Designing a minibinder for a Lactococcus ArsC/Spx/MgsR family protein

Target sequence: MILLYYATNSLSCRKSFAWFEHHNIKTLQKRIECITQKDLIHALSLTDHGFTDILKRGDLCTVELQAIIKDILTMSFNESIELILNHPEILRVPLIIDKNKLLIGHDSEKIRIFIPKSVRKFK

Starting minibinder: GMSIHELIAYLAVKMPDDSKKYKHSKKEKKKQKKKAKKAMKKFIKEAKKSEGDEEIMEKLISDLKKEIKKNKVDKEVLQEVLKEVRDELMSQ

Backbone model:
């Protein structure tokens, strides 16, 4: 089951919703504020660069959020997870998770990884 | 104890973003991949025994980082190894 974590009023999230609907691919859609520790850890396990892949860039955040992100980069792993769960708004959206697939943000090319294998014709 | 997902997430978070790019031949790249994979699997084995003790985990990750740096493992090779180790562990 593809999990799609989203925020309201996000153009990137709307683009991803439209793409999955157009391709008749079922998703379970959840607000980013409802992210579980299990899902966050699963997403992190699929990243190339950990927190820098999944957290918003500081220059795109308020000063308050920049301070939180800075703290996360200097904390222990467990402390960082707990702080993110208390401030899920610092996560990039859409956050799209499947068993062994991850996409952070909308990308019209990379989102194709979610097309079922039975329909893929690429080499 | 830490789950496989937690260990892989820990690796993804703690591996240095500042690892260097190196120009290596295809043969050297393959040799580095083998060394990096061995070091990463050793980390996972020892991290499981630690049952999540943070001081032990910090020591283990420090040792892994030293081995990666000592062998001048290319940034792209390190990312490939992480993906391969993840795939092997999650296929079990």
């Amino acid at each position: 089951m593809i999990l799609l974590y989203y925020a309201t009023n996000s153009l990137s999230c709307r683009k991803s919703f439209a793409w999955f609907e157009h391709h008749n691919i079922k998703t379970l859609q959840k607000r980013i504020e409802c992210i579980t520790q299990k899902d966050l850890i699963h997403a992190l396990s699929l990243t190339d660069h950990g927190f820098t892949d999944i957290l918003k860039r500081g220059d795109l955040c308020t000063v308050e959020l920049q301070a939180i992100i800075k703290d996360i980069l200097t904390m222990s792993f467990n402390e960082s997870i707990e702080l993110i769960l208390n401030h899920p708004e610092i996560l990039r959206v859409p956050l799209i998770i499947d068993k062994n697939k991850l996409l952070i943000g909308h990308d019209s090319e990379k989102i194709r990884i979610f097309i079922p294998k039975s329909v893929r014709k690429f080499k | 104890g830490m789950s496989i997902h937690e260990l892989i997430a820990y690796l993804a978070v703690k591996m240095p973003d500042d690892s260097k790019k190196y120009k290596h031949s295809k043969k050297e790249k393959k040799k580095q991949k083998k060394k990096a994979k061995k070091a990463m699997k050793k980390f996972i084995k020892e991290a499981k025994k630690s049952e999540g003790d943070e001081e032990i985990m910090e020591k283990l990750i420090s040792d892994l980082k030293k081995e990666i740096k000592k062998n001048k493992v290319d940034k792209e090779v390190l990312q490939e190894v992480l993906k391969e180790v993840r795939d092997e562990l999650m296929s079990q």

All structures and outcomes here are computed rather than measured, with each predicted complex scored at its binding interface.

1. What follows from the binder swaps Glu54Tyr and Lys83Tyr? Glu54 grazes target Ser76, and Lys83 has no steady partner. Prediction: The variant is far inferior to the start by the score. It has no reliable docked position, and neither swap can be singled out.

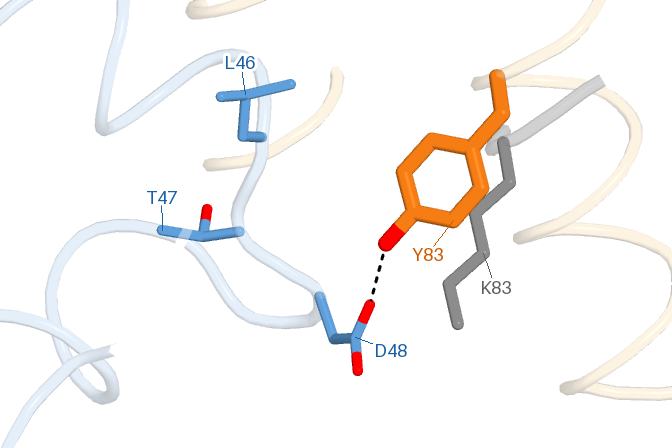
Lys83Tyr near target Leu46, Thr47 and Asp48, with the old side chain gray, the new one orange and target residues blue. Here and below, any dashes link polar atoms that lie close in one sampled model; the text goes by what most predictions agree on, which may be fewer bonds.

2. How do Val13Leu and Lys75Leu fare? Val13, in helix 1, rests against target Phe51 and Phe77, while Lys75 makes no lasting contact. Prediction: By the score, the pair is far inferior. Docking becomes uncertain, perhaps because leucine crowds the aromatic rings, though Lys75Leu may contribute.

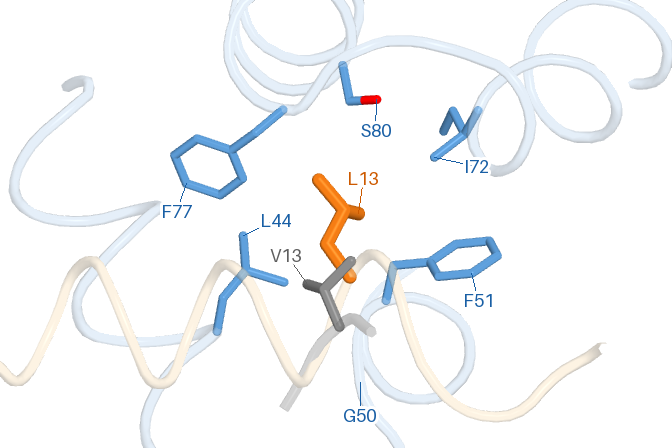
Val13Leu near target Leu44, Phe51 and Phe77.

3. What does Glu6Asp do, where the glutamate lies against target Ile41? Prediction: It is inferior by the score. Aspartate only brushes target Ile41 and Phe77, probably because it keeps the charge but has one less carbon for packing.

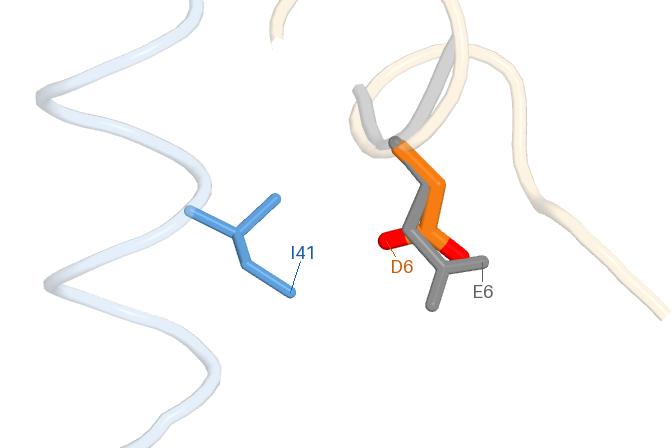
Glu6Asp beside target Ile41.

4. What about Ala9Gln with Lys83Arg? Ala9 nestles among target Leu44, Ser45 and Phe77, and Lys83 has no regular contact. Prediction: The score rates this far inferior. No clear binding arrangement emerges. Glutamine may be too large and polar for alanine's niche, but its effect is not isolated.

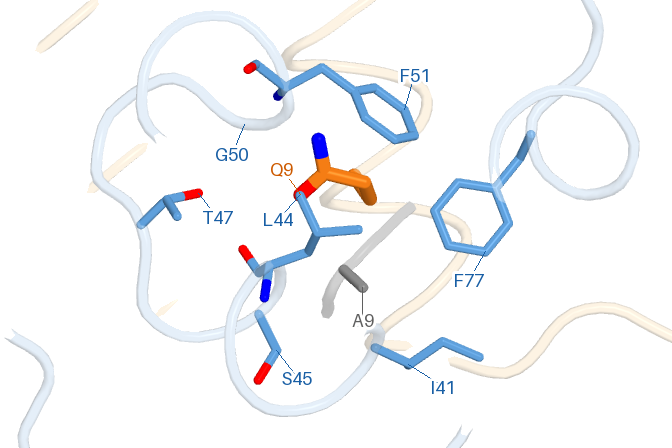
Ala9Gln among target Ile41, Leu44, Ser45 and Phe77.

5. How does Ile8His compare, given that isoleucine leans on target Ser45? Prediction: This variant is inferior by the score. Its placement is uncertain, and a flat, polar ring may fit here less well than an aliphatic chain.

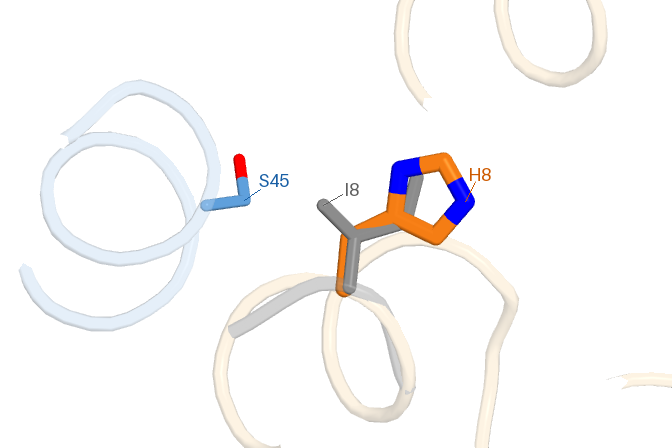
Ile8His beside target Ser45.

6. What happens with Ala9Asn and Ala12Gln? Ala9 meets target Leu44, Ser45 and Phe77, and Ala12 shares a backbone hydrogen bond with target Gly50. Prediction: Together they are far inferior by the score. The model finds no dependable fit, possibly because either larger side chain holds helix 1 away from the target.

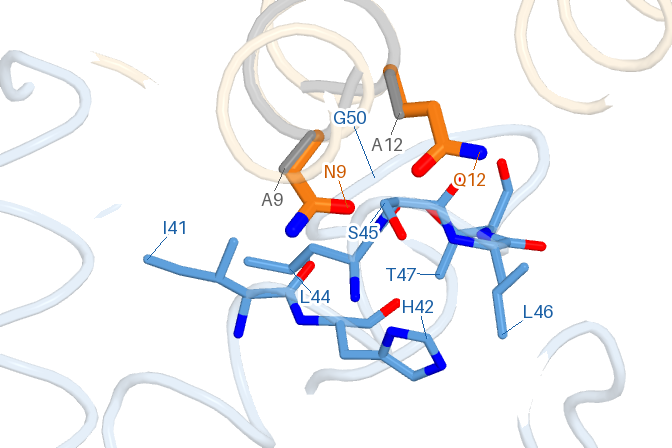
Ala9Asn and Ala12Gln, overlaid on the earlier design's pose, near target Leu44, Ser45 and Gly50.

7. Where do Ile8Leu and Ala9Thr lead? Both original residues touch target Ser45, and Ala9 also meets Leu44 and Phe77. Prediction: The result is far inferior by the score. Docking is unresolved. Threonine's branched side chain may crowd the niche, although the two swaps cannot be separated here.

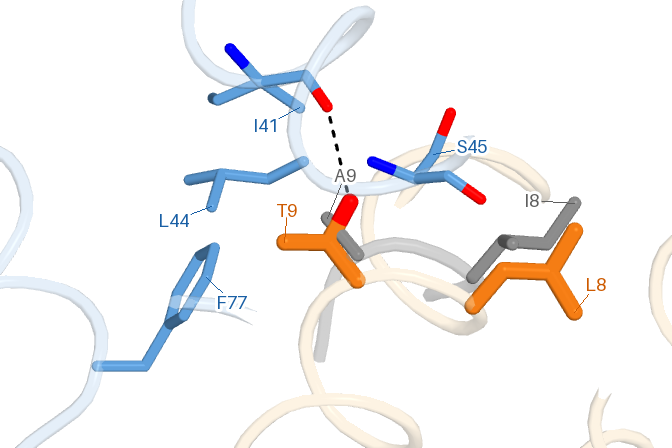
Ala9Thr and Ile8Leu near target Ile41, Leu44, Ser45 and Phe77.

8. What does Ala9Glu do alone, replacing the methyl group next to target Leu44, Ser45 and Phe77? Prediction: It is far inferior by the score, with no trustworthy docked position. This swap alone is enough, suggesting that the tight, largely nonpolar niche accommodates bulk or charge poorly.

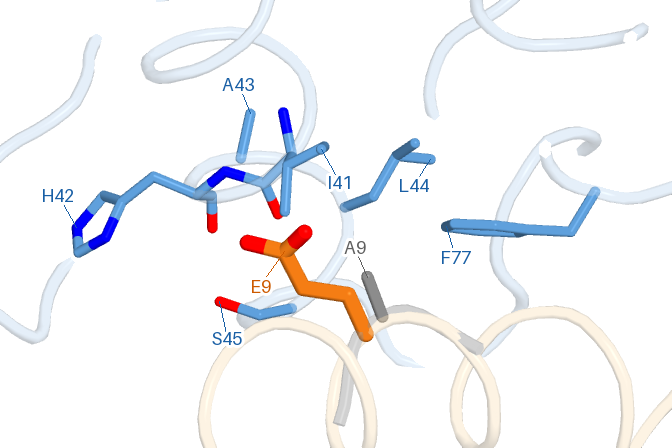
Ala9Glu, overlaid on the earlier design's pose, near target Leu44, Ser45 and Phe77.

9. How does His5Arg fare, where histidine touches and hydrogen-bonds to target His42? Prediction: The variant is superior by the score and becomes the best design so far. Arginine lies against both target His42 and Ser45 and hydrogen-bonds to each. Its longer reach and multiple donors probably explain the gain.

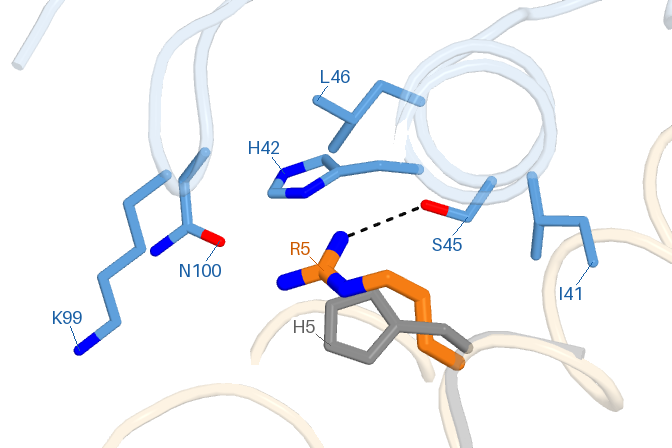
His5Arg near target His42, Ser45, Lys99 and Asn100.

10. With Arg5 in place, what do Ala9Glu and Leu82Arg do? Ala9 now contacts target Ile41, Leu44, Ser45 and Phe77, while Leu82, in helix 4, skims Thr47. Prediction: By the score, this is far inferior to the best design so far. The binder finds no settled position. Ala9Glu could account for that, as in variant 8, so little is learned about Leu82Arg.

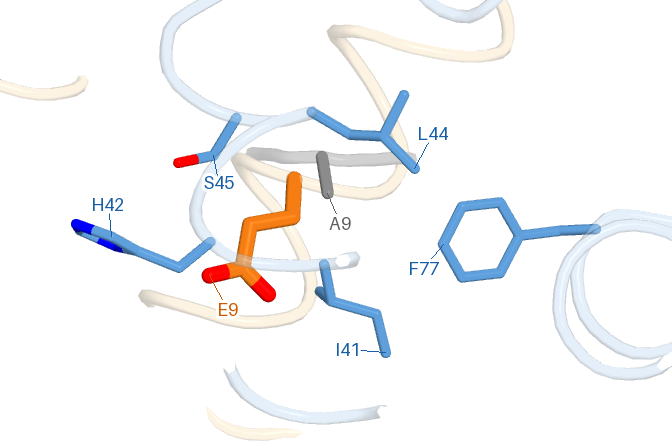
Ala9Glu among target Ile41, Leu44, Ser45 and Phe77.

11. What comes of Ile8Leu with Met90Leu? Ile8 rests on target Ser45, and Met90, in helix 4, grazes target Asn100. Prediction: The pair is superior by the score, and both swaps carry forward. Leu8 keeps the Ser45 contact, and Leu90 settles against Asn100. Binder Arg5 gains a hydrogen bond to Asn100. Binder Arg86 gains a salt bridge to target Asp48 but loses its bond to the Ser45 backbone, and binder Gln79 lets go of target His49. The new contacts may outweigh the losses, but neither swap earns sole credit. Leu8's acceptance here points to Ala9Thr as the likelier problem in variant 7.

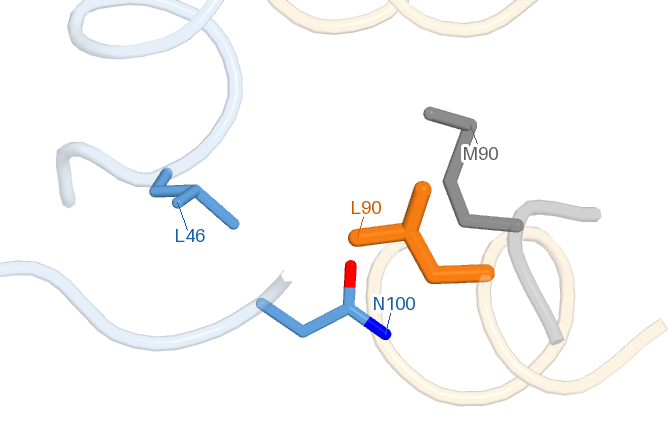
Met90Leu near target Leu46 and Asn100.

12. What about Ile56Lys, in helix 3, with Leu82Tyr? Neither original residue now touches the target consistently. Prediction: This variant is superior by the score and takes over as the best design so far. Lys56 still has no steady contact, and Tyr82 only skims target Ser45, Thr47 and Asp48. Binder Ala9 replaces Glu6 in contacting target Ile41, and binder Gln79 hydrogen-bonds to the target's Asp48 backbone. The binder may sit a little differently, but the contacts do not clearly explain the gain.

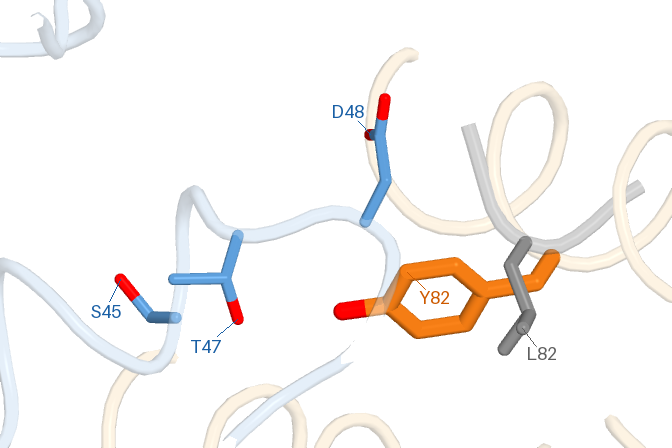
Leu82Tyr near target Ser45, Thr47 and Asp48.

13. How do Leu8Met and Arg86Leu compare? Leu8 meets target Ser45. Arg86 lies along target Leu46, hydrogen-bonds to the Leu46 and Thr47 backbone, and forms a salt bridge with Asp48. Prediction: The score marks them far inferior. Met8 only brushes Ser45, and Leu86 only brushes Ser45 and Leu46. Binder Tyr82 gains a bond to the Ser45 backbone, but Arg5's bond to target Asn100 disappears, among other contacts. Losing Arg86's polar network is a likely cause, though Leu8Met may share the blame.

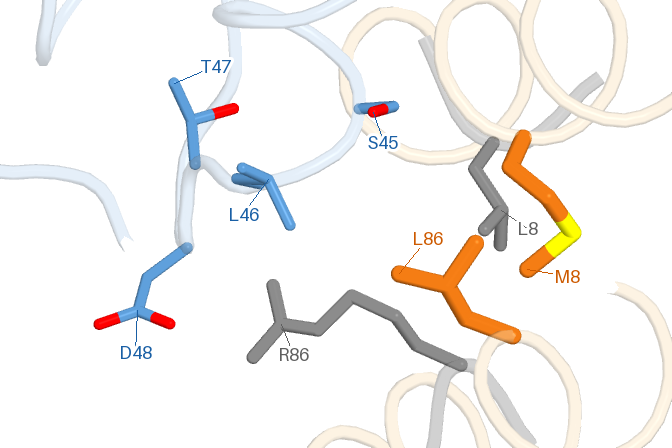
Arg86Leu and Leu8Met near target Ser45, Leu46, Thr47 and Asp48.

14. What does Leu8Phe do where leucine rests on target Ser45? Prediction: It is inferior by the score. Phenylalanine keeps that contact, but binder Leu90 loses target Asn100. The bulky ring may nudge the binder out of position.

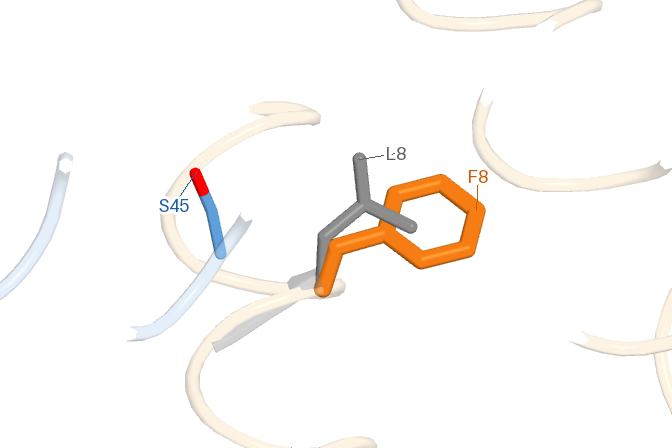
Leu8Phe beside target Ser45.

15. What follows from Tyr82Trp and Arg86Met? Tyr82 lightly touches target Ser45, Thr47 and Asp48, while Arg86 engages Leu46, Thr47 and Asp48. Prediction: This pair is far inferior by the score. Trp82 just reaches Thr47, and Met86 grazes Ser45 and Leu46. Binder Gln79 regains a bond to target His49, but binder Lys14 loses target Met75 and Phe77, and Ala9 loses Ile41. Like leucine, methionine cannot supply arginine's charge or hydrogen bonds, which probably matters, although Tyr82Trp is not tested separately.

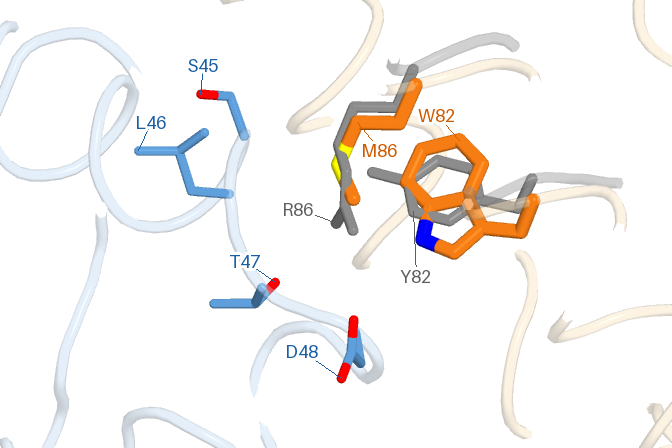
Arg86Met and Tyr82Trp near target Ser45, Leu46, Thr47 and Asp48.

16. How does Ala12Leu fare, given alanine's backbone hydrogen bond with target Gly50? Prediction: By the score, it is far inferior. Leucine contacts the target loop from Thr47 to Gly50, but the backbone bond is gone. Binder Leu8 and Ala9 lose target Ser45, and Ala9 also loses Ile41. Despite some gains elsewhere, the added bulk seems to prop helix 1 away, as glutamine may have done here.

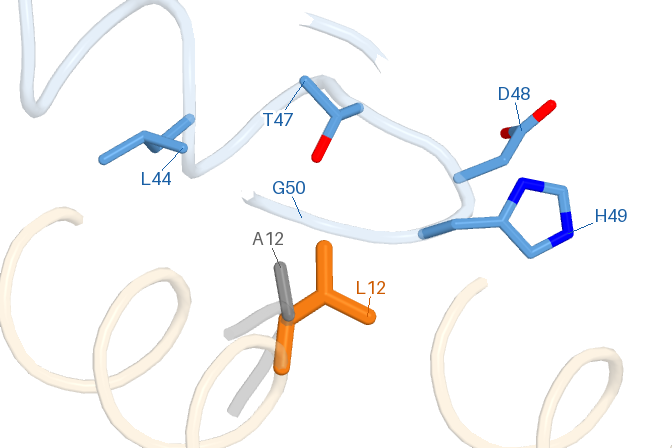
Ala12Leu beside target Thr47, Asp48, His49 and Gly50.

The best design overall is variant 12, carrying His5Arg, Ile8Leu, Ile56Lys, Leu82Tyr and Met90Leu. It is far superior to the start by the score, and its interface is predicted with confidence.

Final sequence: GMSIRELLAYLAVKMPDDSKKYKHSKKEKKKQKKKAKKAMKKFIKEAKKSEGDEEKMEKLISDLKKEIKKNKVDKEVLQEVYKEVRDELLSQ

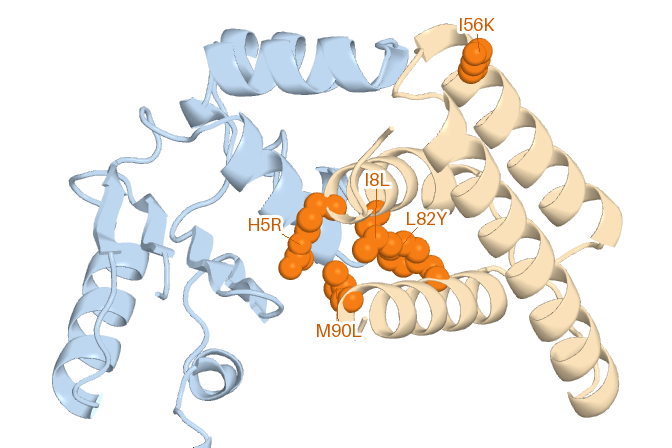
The final complex, with the target pale blue, the binder pale orange and side chains that differ from the start as orange spheres.

Against this target, the predictions favor a closely seated helix 1. Binder Ala9 fits among target Ile41, Leu44, Ser45 and Phe77, and Ala12 lets the backbone bond to target Gly50. Binder Tyr10, Val13 and Lys14 cover target Phe77, with Val13 also meeting Leu44 and Phe51. Position 8 suits leucine or isoleucine beside target Ser45.

Around this core, the predictions favor long polar side chains. Binder Arg5 reaches target His42, Ser45, Asn100 and the Lys99 backbone. Binder Arg86 grips the target's Leu46 to Asp48 stretch, where Lys83 adds another salt bridge and Gln79 a hydrogen bond. At the edges, binder Glu54 bonds to target Ser76, and Leu90 rests on Asn100.

The predictions argue against larger, more polar residues at position 9, bulk at 12, rings at 8 and aspartate at 6. Nonpolar replacements for Arg86 and leucine at 13 also look unfavorable, though these appear only in paired swaps.